# Designing a minibinder against an Amycolatopsis thioredoxin

The target is a thiol-disulfide isomerase/thioredoxin from Amycolatopsis.

Target sequence: MNWLRAAGALLAAALAIASSGCSAADAGTFQLVSPNGQTSIRYPPHERQTIPDLTGPSVTDPGSTLSVAGYAGRVVVLNVWGSWCPPCRTETHVLKRLSEAHPDVAVLGVNVRDDPDAAADFMRGFAVNYPSMFDESGRILLNLRGIPLSAVPVTLVVDKLQRVASVHLGAVLDADLEPVLRDVLAEPAHA

Starting binder: MSEEELIERIERLAELIDELGEDIELLQLAKEQMIEQFEQAEDPKEARMHVKLYAFVILDYAREEGLDPDAIEEFEEVYEEVMDYFDSL

The predicted pose of the binder on its target:
């Protein structure tokens, strides 16, 4: 028996109401578009959406606040991760190499649903050389509409105009990011 | 609890999120994604996980912002009923 058969009509109605309730679209509203279920999606400049201003305390310096808006004019690689996440451990080496190879790119992490000491220990243990926001509940990730809270790791490339140029679901390799970075770094910092 | 009663509980959670803040964008995003992921879940274990993750964000926000405590309490109660349903399967 389909465990949701009786629910299909009722949940469809509830979903329609919920969609109506989500009408306050501010500047920076983002909705994931993933054609054919691809886990690595690139957007041409005219299809890019403004990233919401993601803001949170630093994992390694809790008295300071980090934000994506603080990097306006720079290309940002935004990485959603957790110390509990085995693929995140593997991809950390890629992101560290990228940070070292591209000083004109800002790498910024978002640590989700983690113990703050475990997150700091992870960053120390891997000698991570870029900052991370701490997002205990996952509320920062929630602002990335259409990316489920369960989707970790996630990596986004944000262009110089604060628009999402690519989304990568799952662990990334150098080959996933380098072509996008080459393109967005060549783009002007002004419309 | 029947499948229909589960759906009634999920709908009640959605109503309580609206009571907490129909004009609060973060709450409306959490509601939308909770319902969407619940509907798309392939099995009860996945559905349970999604409801848990989004409910945690909603409660964390509502407590931090000091929203209506009666609505928070009822949300917690209904959430626990939903988790009990899944744990009984």
């Amino acid at each position: 028996m389909n465990w949701l058969r009786a629910a299909g009509a009722l949940l469809a109605a509830a979903l329609a109401i919920a969609s109506s309730g989500c009408s306050a679209a501010d500047a920076g509203t983002f909705q994931l578009v993933s054609p054919n279920g691809q886990t690595s999606i690139r957007y041409p400049p005219h299809e890019r959406q403004t990233i919401p201003d993601l803001t949170g305390p630093s994992v390694t310096d809790p008295g300071s606040t980090l934000s994506v808006a603080g990097y306006a004019g720079r290309v940002v690689v935004l990485n959603v991760w957790g110390s509990w996440c085995p693929p995140c451990r593997t991809e950390t080496h890629v992101l560290k190499r990228l940070s070292e190879a591209h000083p004109d790119v800002a790498v910024l992490g978002v640590n989700v649903r983690d113990d703050p000491d475990a997150a700091a220990d992870f960053m120390r243990g891997f000698a991570v050389n870029y900052p991370s926001m701490f997002d205990e509940s996952g509320r920062i990730l929630l602002n990335l509409r259409g990316i489920p809270l369960s989707a970790v790791p996630v990596t986004l490339v944000v262009d110089k105009l604060q628009r999402v140029a690519s989304v990568h679901l799952g662990a990334v390799l150098d080959a996933d990011l380098e072509p996008v970075l080459r393109d967005v770094l060549a783009e002007p910092a002004h419309a | 609890m029947s499948e229909e009663e589960l759906i009634e509980r999920i709908e009640r959670l959605a109503e309580l999120i609206d009571e907490l803040g129909e004009d609060i964008e973060l709450l409306q995003l959490a509601k939308e994604q909770m319902i969407e992921q619940f509907e798309q879940a392939e099995d009860p274990k996945e559905a349970r996980m999604h409801v848990k993750l989004y409910a945690f964000v909603i409660l964390d926000y509502a407590r931090e912002e000091g929203l209506d405590p009666d609505a928070i309490e009822e949300f917690e109660e209904v959430y626990e009923e939903v988790m009990d349903y899944f744990d009984s399967l």

Every structure and outcome here comes from computation, and none has been measured.

## Trial 1: E22Q

The binder's Glu22 sits in a loop and makes no lasting contact with the target. Does neutralizing it with E22Q matter?

The modelled interface is essentially unchanged. Gln22 also stays clear of the target, which probably explains why the charge is dispensable. The starting design remains the parent, the best design so far and the basis for the next trial.

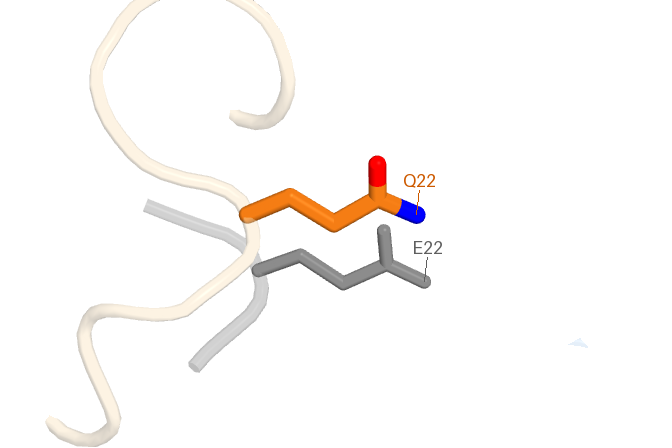
E22Q, with the old side chain gray and the new one orange; target residues, blue in close-ups, are too distant to appear here. These views use one predicted model apiece and draw its polar contacts as dashes; the discussion ignores those that don't recur across predictions.

## Trial 2: L29R and L53Q

Leu29, in binder helix 2, rests against target Leu142 and Arg145, while Leu53, in helix 3, meets target Arg113, Leu149 and Ser150. What happens when L29R and L53Q make both polar?

The predicted effect is strongly negative, and the binder can no longer be placed reliably. Lost hydrophobic contact or repulsion from Arg145 could be responsible.

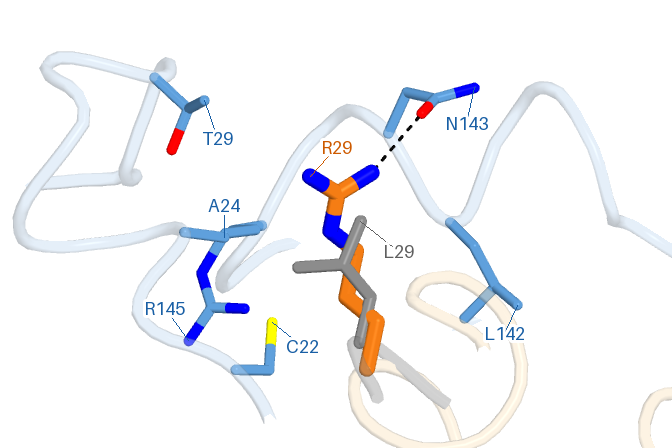
L29R, with target residues including Leu142, Asn143 and Arg145.

## Trial 3: E3D and L53S

What about shorter side chains? E3D trims Glu3, in helix 1 beside target Leu4, and L53S trims the leucine facing target Arg113, Leu149 and Ser150.

The modelled interface deteriorates. Asp3 still reaches Leu4, but Ser53 keeps only Leu149. Elsewhere, binder Gln33 gains a hydrogen bond to the backbone of target Gly146, and binder Phe38 and His50 pick up target Met1 and Pro148, respectively. These gains may not repay the packing lost at position 53, though neither mutation is tested alone.

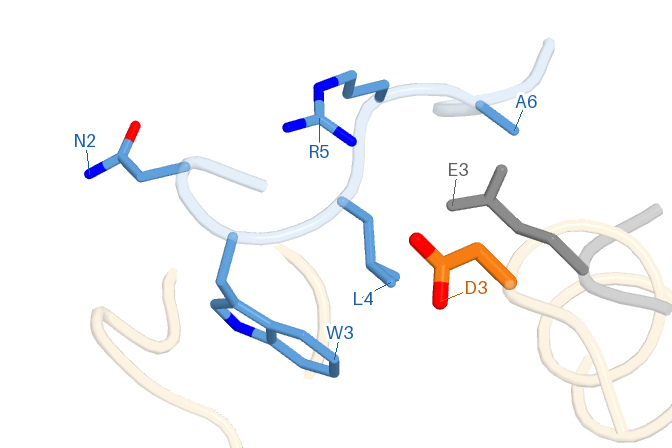
E3D beside target residues Asn2 through Ala6.

## Trial 4: D60V and E64D

In binder helix 3, Asp60 and Glu64 both form salt bridges with target Arg139. Asp60 also hydrogen-bonds to target Ser137 and has a backbone hydrogen bond with Arg139. How do D60V and E64D fare together?

The modelled interface deteriorates sharply, leaving no trustworthy binding geometry. Valine can supply neither charge nor side-chain hydrogen bonds, a plausible cause, although this pair cannot separate it from the shortening at position 64.

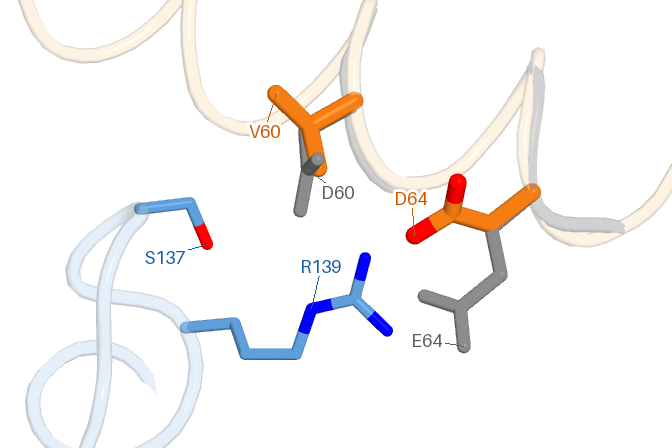
D60V and E64D laid onto the parent's pose, with target Ser137 and Arg139.

## Trial 5: E22L and E25A

Binder Glu22 has no steady partner, and Glu25, in helix 2, only grazes target Ala24 and Thr29. What follows when E22L and E25A make both nonpolar?

A large negative effect is predicted, and the binder's placement becomes uncertain. The parent's sparse contacts here do not explain it.

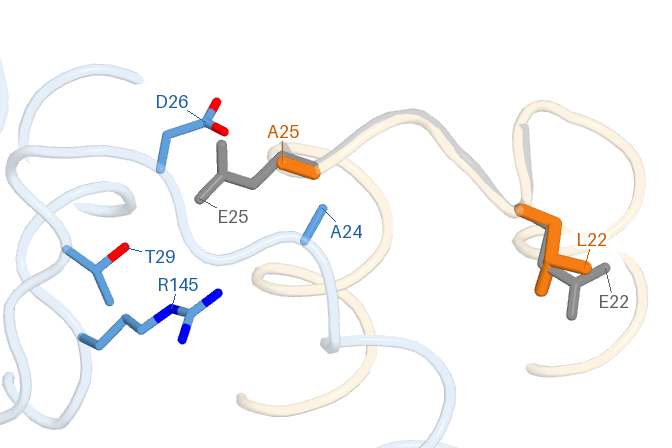
E22L and E25A laid onto the parent's pose, near target Ala24, Asp26, Thr29 and Arg145.

## Trial 6: L53Y and D60Q

L53Y puts an aromatic ring where leucine meets target Arg113, Leu149 and Ser150. D60Q swaps the acid bonded to target Ser137 and Arg139 for a longer, neutral amide. How does the interface respond?

In the model it deteriorates severely, with no dependable arrangement of the two chains. Crowding by tyrosine, the missing salt bridge or both may contribute.

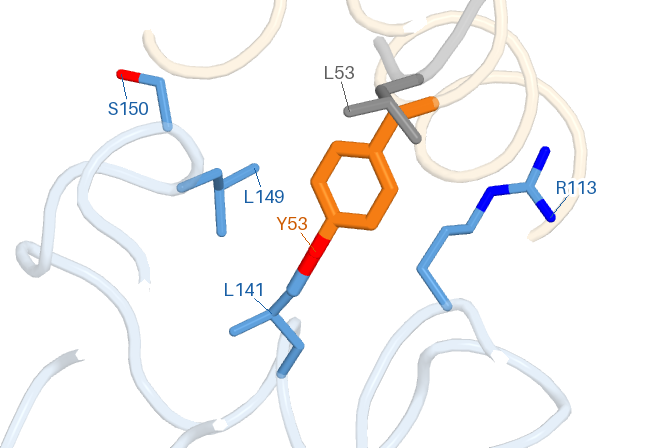
L53Y among target Arg113, Leu141, Leu149 and Ser150.

## Trial 7: L26H and E39A

Along binder helix 2, Leu26 touches target Leu142 and Glu39 lies against target Leu11. What would you expect from L26H with E39A?

The predicted effect is very negative, and no clear docking emerges. Histidine is probably a poorer partner for the nonpolar Leu142, and alanine has less reach than glutamate, but their shares are unknown.

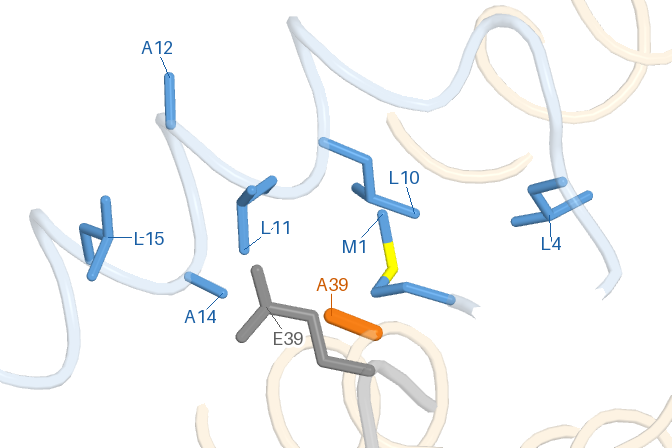
E39A, with target residues including Met1, Leu11 and Leu15.

## Trial 8: A30F and F38V

Can bulk move along helix 2? A30F enlarges the alanine against target Leu142, while F38V shrinks the phenylalanine against target Trp3, Leu4 and Leu11.

The modelled interface deteriorates greatly, and the new contacts cannot be assigned with confidence. A ring may not fit at position 30, and valine may leave a gap at position 38.

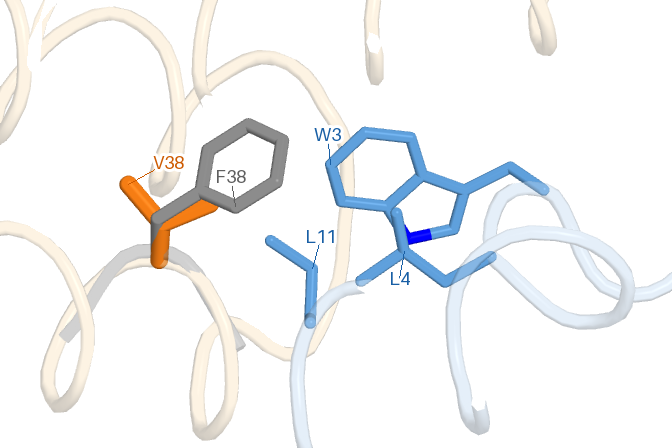
F38V laid onto the parent's pose, with target Trp3, Leu4 and Leu11.

## Trial 9: E25D

Binder Glu25 merely brushes target Ala24 and Thr29. What does E25D do, keeping the charge and removing one methylene?

Its predicted effect is strongly negative, with the binder's position left unresolved. The contacts offer no explanation, and aspartate's weaker preference for helices would not account for trial 5, which put helix-friendly alanine here.

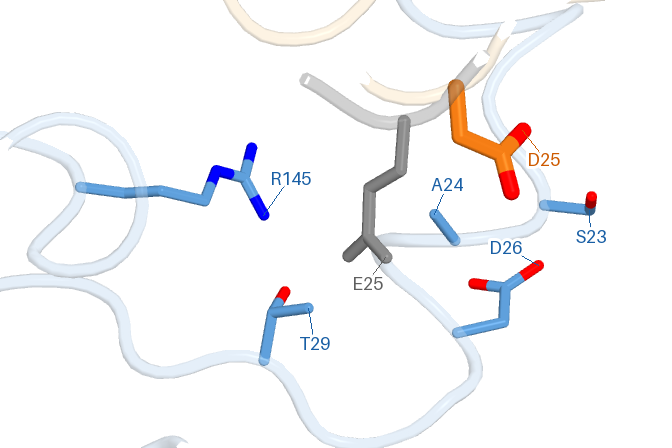
E25D near target Ser23, Ala24, Asp26, Thr29 and Arg145.

## Trial 10: L29I

Binder Leu29 leans on target Leu142 and Arg145. Does it matter if L29I moves the side chain's branch closer to the backbone?

It does: the modelled interface improves, and this variant becomes the parent. Ile29 keeps the same partners, so the gain may reflect a better fit against Leu142 and the hydrocarbon stem of Arg145. That would agree with the loss in trial 2, which included a charged residue here.

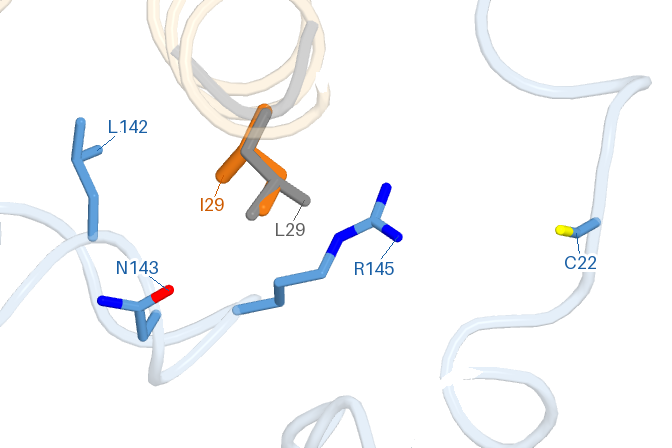
L29I with target Cys22, Leu142, Asn143 and Arg145.

## Trial 11: I35L and E39D

Further along helix 2, Ile35 contacts target Leu15 and Glu39 contacts target Leu11. What comes of the conservative pair I35L and E39D?

The predicted effect is about neutral, so neither is kept. Leu35 shifts to target Ala14 and Asp39 stays with Leu11, apparently an even exchange.

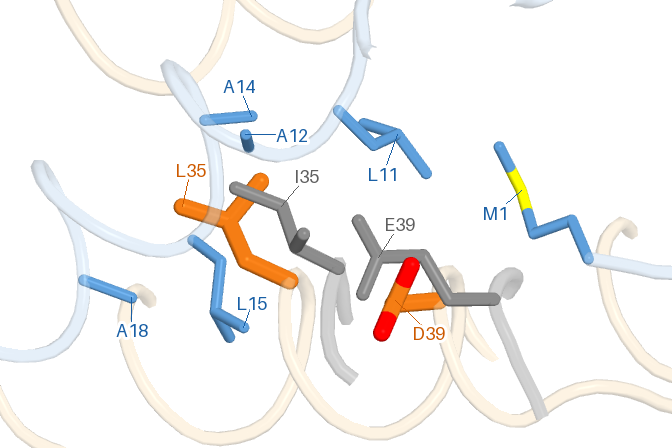
I35L and E39D, with target residues including Leu11, Ala14 and Leu15.

## Trial 12: L53M and D60Q

L53M offers target Arg113, Leu149 and Ser150 a more flexible hydrophobic partner than leucine. How does it combine with D60Q, which replaces the acid holding target Ser137 and Arg139?

The predicted effect is negative. Met53 preserves leucine's contacts, and Gln60 hydrogen-bonds to target Glu136 and Ser137 but loses the links to Arg139. Binder Ile7 gains target Leu4, while binder Ala30 loses target Leu142. The missing salt bridge is a likely cost, though methionine may contribute too.

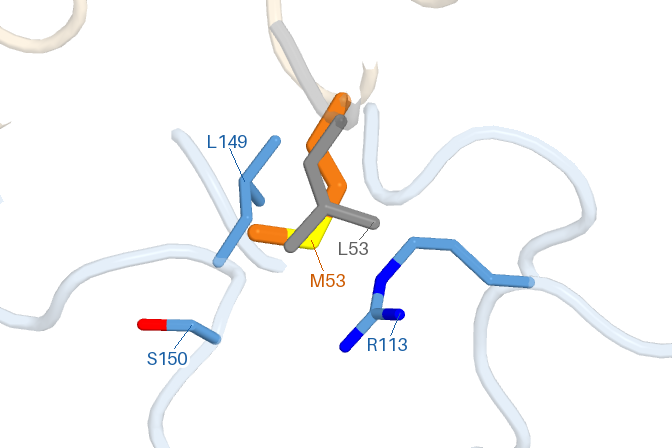
L53M with target Arg113, Leu149 and Ser150.

## Trial 13: K31I

In the parent, Lys31 of helix 2 makes only glancing contact with target Ala14 and Ala18. What if K31I makes it hydrophobic?

The modelled interface holds roughly level, and the parent stays. Ile31 finds no lasting partner, although binder Ile7 gains contact with target Leu10. Position 31 seems peripheral.

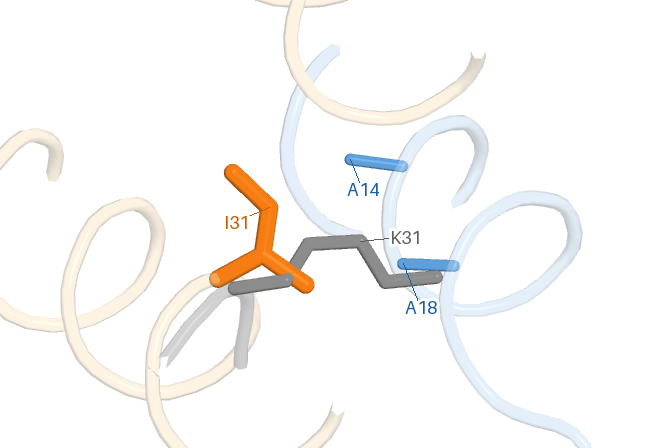
K31I with target Ala14 and Ala18.

## Trial 14: F56Y and E64D

On helix 3, Phe56 lies against target Ser137 and Glu64 pairs with target Arg139. What results when F56Y adds a hydroxyl and E64D shortens the acid?

The predicted effect is positive, and both mutations enter the parent. Tyr56 stays against Ser137, while Asp64 keeps the salt bridge and now also nestles against Arg139. That closer fit may help, but the credit cannot be divided. Since E64D is tolerated here, suspicion in trial 4 falls more on D60V.

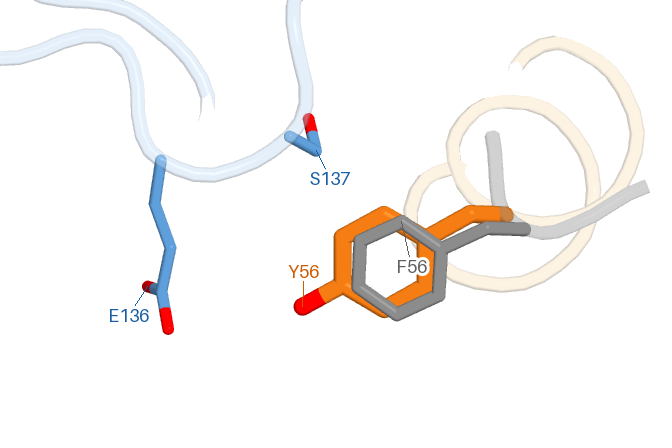
F56Y beside target Glu136 and Ser137.

## Trial 15: L6F and A41G

Target Trp3 touches Leu6 in binder helix 1. Binder Ala41, in a loop, skims target Met1, Asn2 and Trp3. Where do L6F and A41G take the design?

The modelled interface deteriorates steeply, and no reliable complex is predicted. The larger ring might crowd its neighbours, or glycine might loosen the loop.

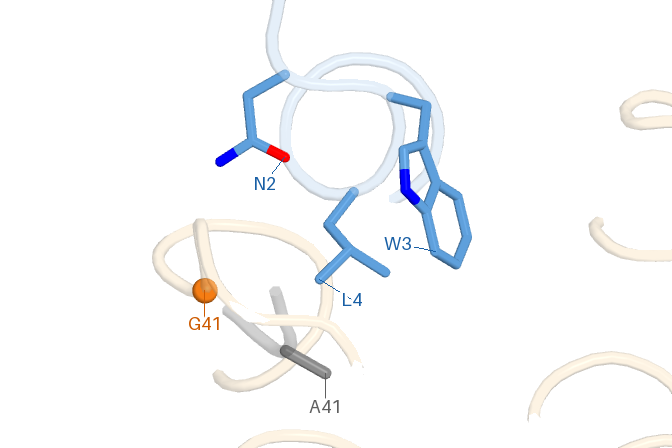
A41G near target Asn2, Trp3 and Leu4.

## Trial 16: Q33R and L53R

Gln33, in helix 2, lightly contacts target Leu142 and the loop from Arg145 to Pro148. Binder Leu53 still faces target Arg113, Leu149 and Ser150. What do Q33R and L53R bring?

They bring a strongly negative predicted effect, with no settled placement. Both add positive charge near target arginines, so repulsion is plausible, as is the loss of leucine's fit.

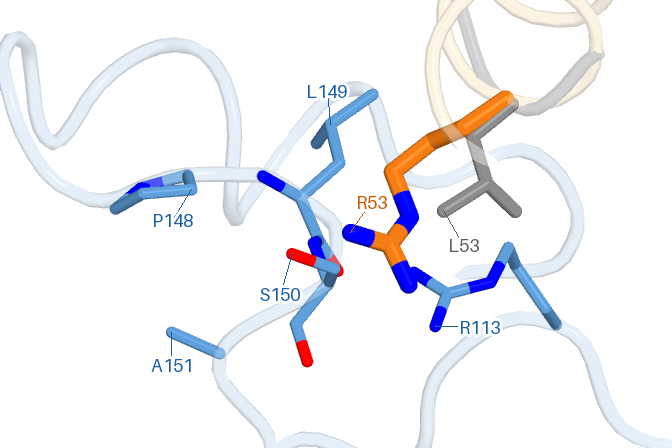
L53R laid onto the parent's pose, with target residues including Arg113, Leu149 and Ser150.

## Trial 17: D43N and Y61I

Asp43, in a binder loop, just reaches target Trp3, and Tyr61, in helix 3, rests on target Arg139. How does the design respond to D43N with Y61I?

The modelled interface improves, and both mutations are kept. Asn43 has no steady partner, Ile61 only grazes target Arg139 and Leu142, and binder Val57 gains contact with target Leu149. Removing the ring may let helix 3 settle better, but the neutralized loop could also matter.

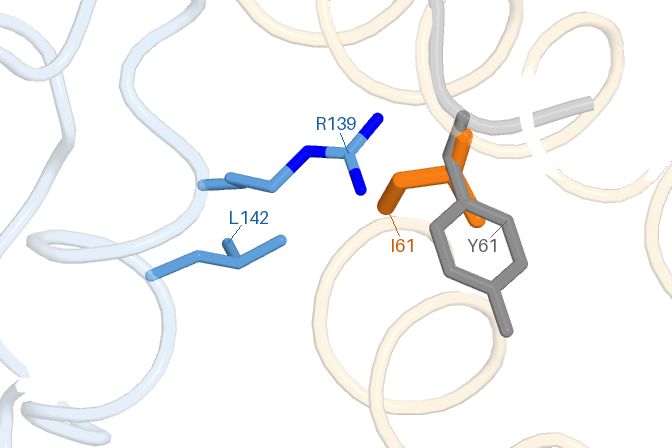
Y61I with target Arg139 and Leu142, the old binder laid onto the new pose.

## What the predictions favor

The best design carries L29I, D43N, F56Y, Y61I and E64D. Its interface is confidently modelled and greatly improved over the start.

Final sequence: MSEEELIERIERLAELIDELGEDIELLQIAKEQMIEQFEQAENPKEARMHVKLYAYVILDIARDEGLDPDAIEEFEEVYEEVMDYFDSL

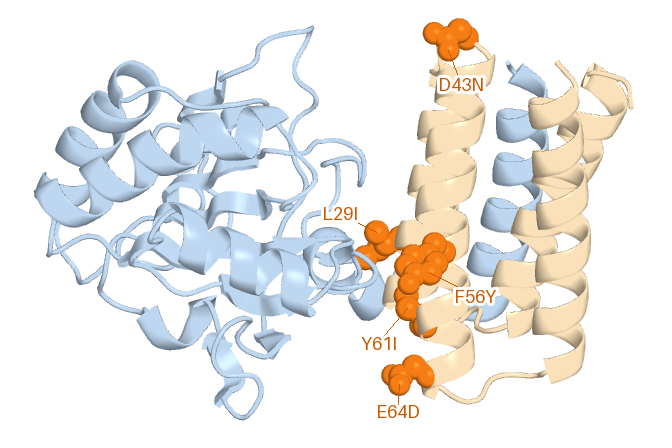
The whole final complex, with the target pale blue, the binder pale orange and the side chains that differ from the start as orange spheres.

The predictions favor a binder whose helices 2 and 3 cover the target from Ser137 to Ser150. Binder Leu26, Ile29, Ala30, Tyr54 and Val57 give target Leu142 a largely nonpolar surround, with isoleucine preferred over leucine at position 29. Tyr54 also hydrogen-bonds to the backbone of target Leu149, and the aromatic Phe38 covers target Trp3 and Leu4. Leucine appears to suit position 53: every variant replacing it fares worse, though each carries a second mutation.

Acidic side chains complement the target's arginines. Binder Asp60 and Asp64 pair with Arg139, and binder Glu32 with Arg145. Asp60 also hydrogen-bonds to target Ser137, against which binder Tyr56 rests.

The predictions argue against neutralizing Asp60 or adding positive charge near those arginines, and they favor keeping Glu25 despite its faint contacts. Paired mutations also suggest caution with a polar residue at binder position 26, extra bulk at 6 or 30, a smaller side chain at 38 and glycine at 41.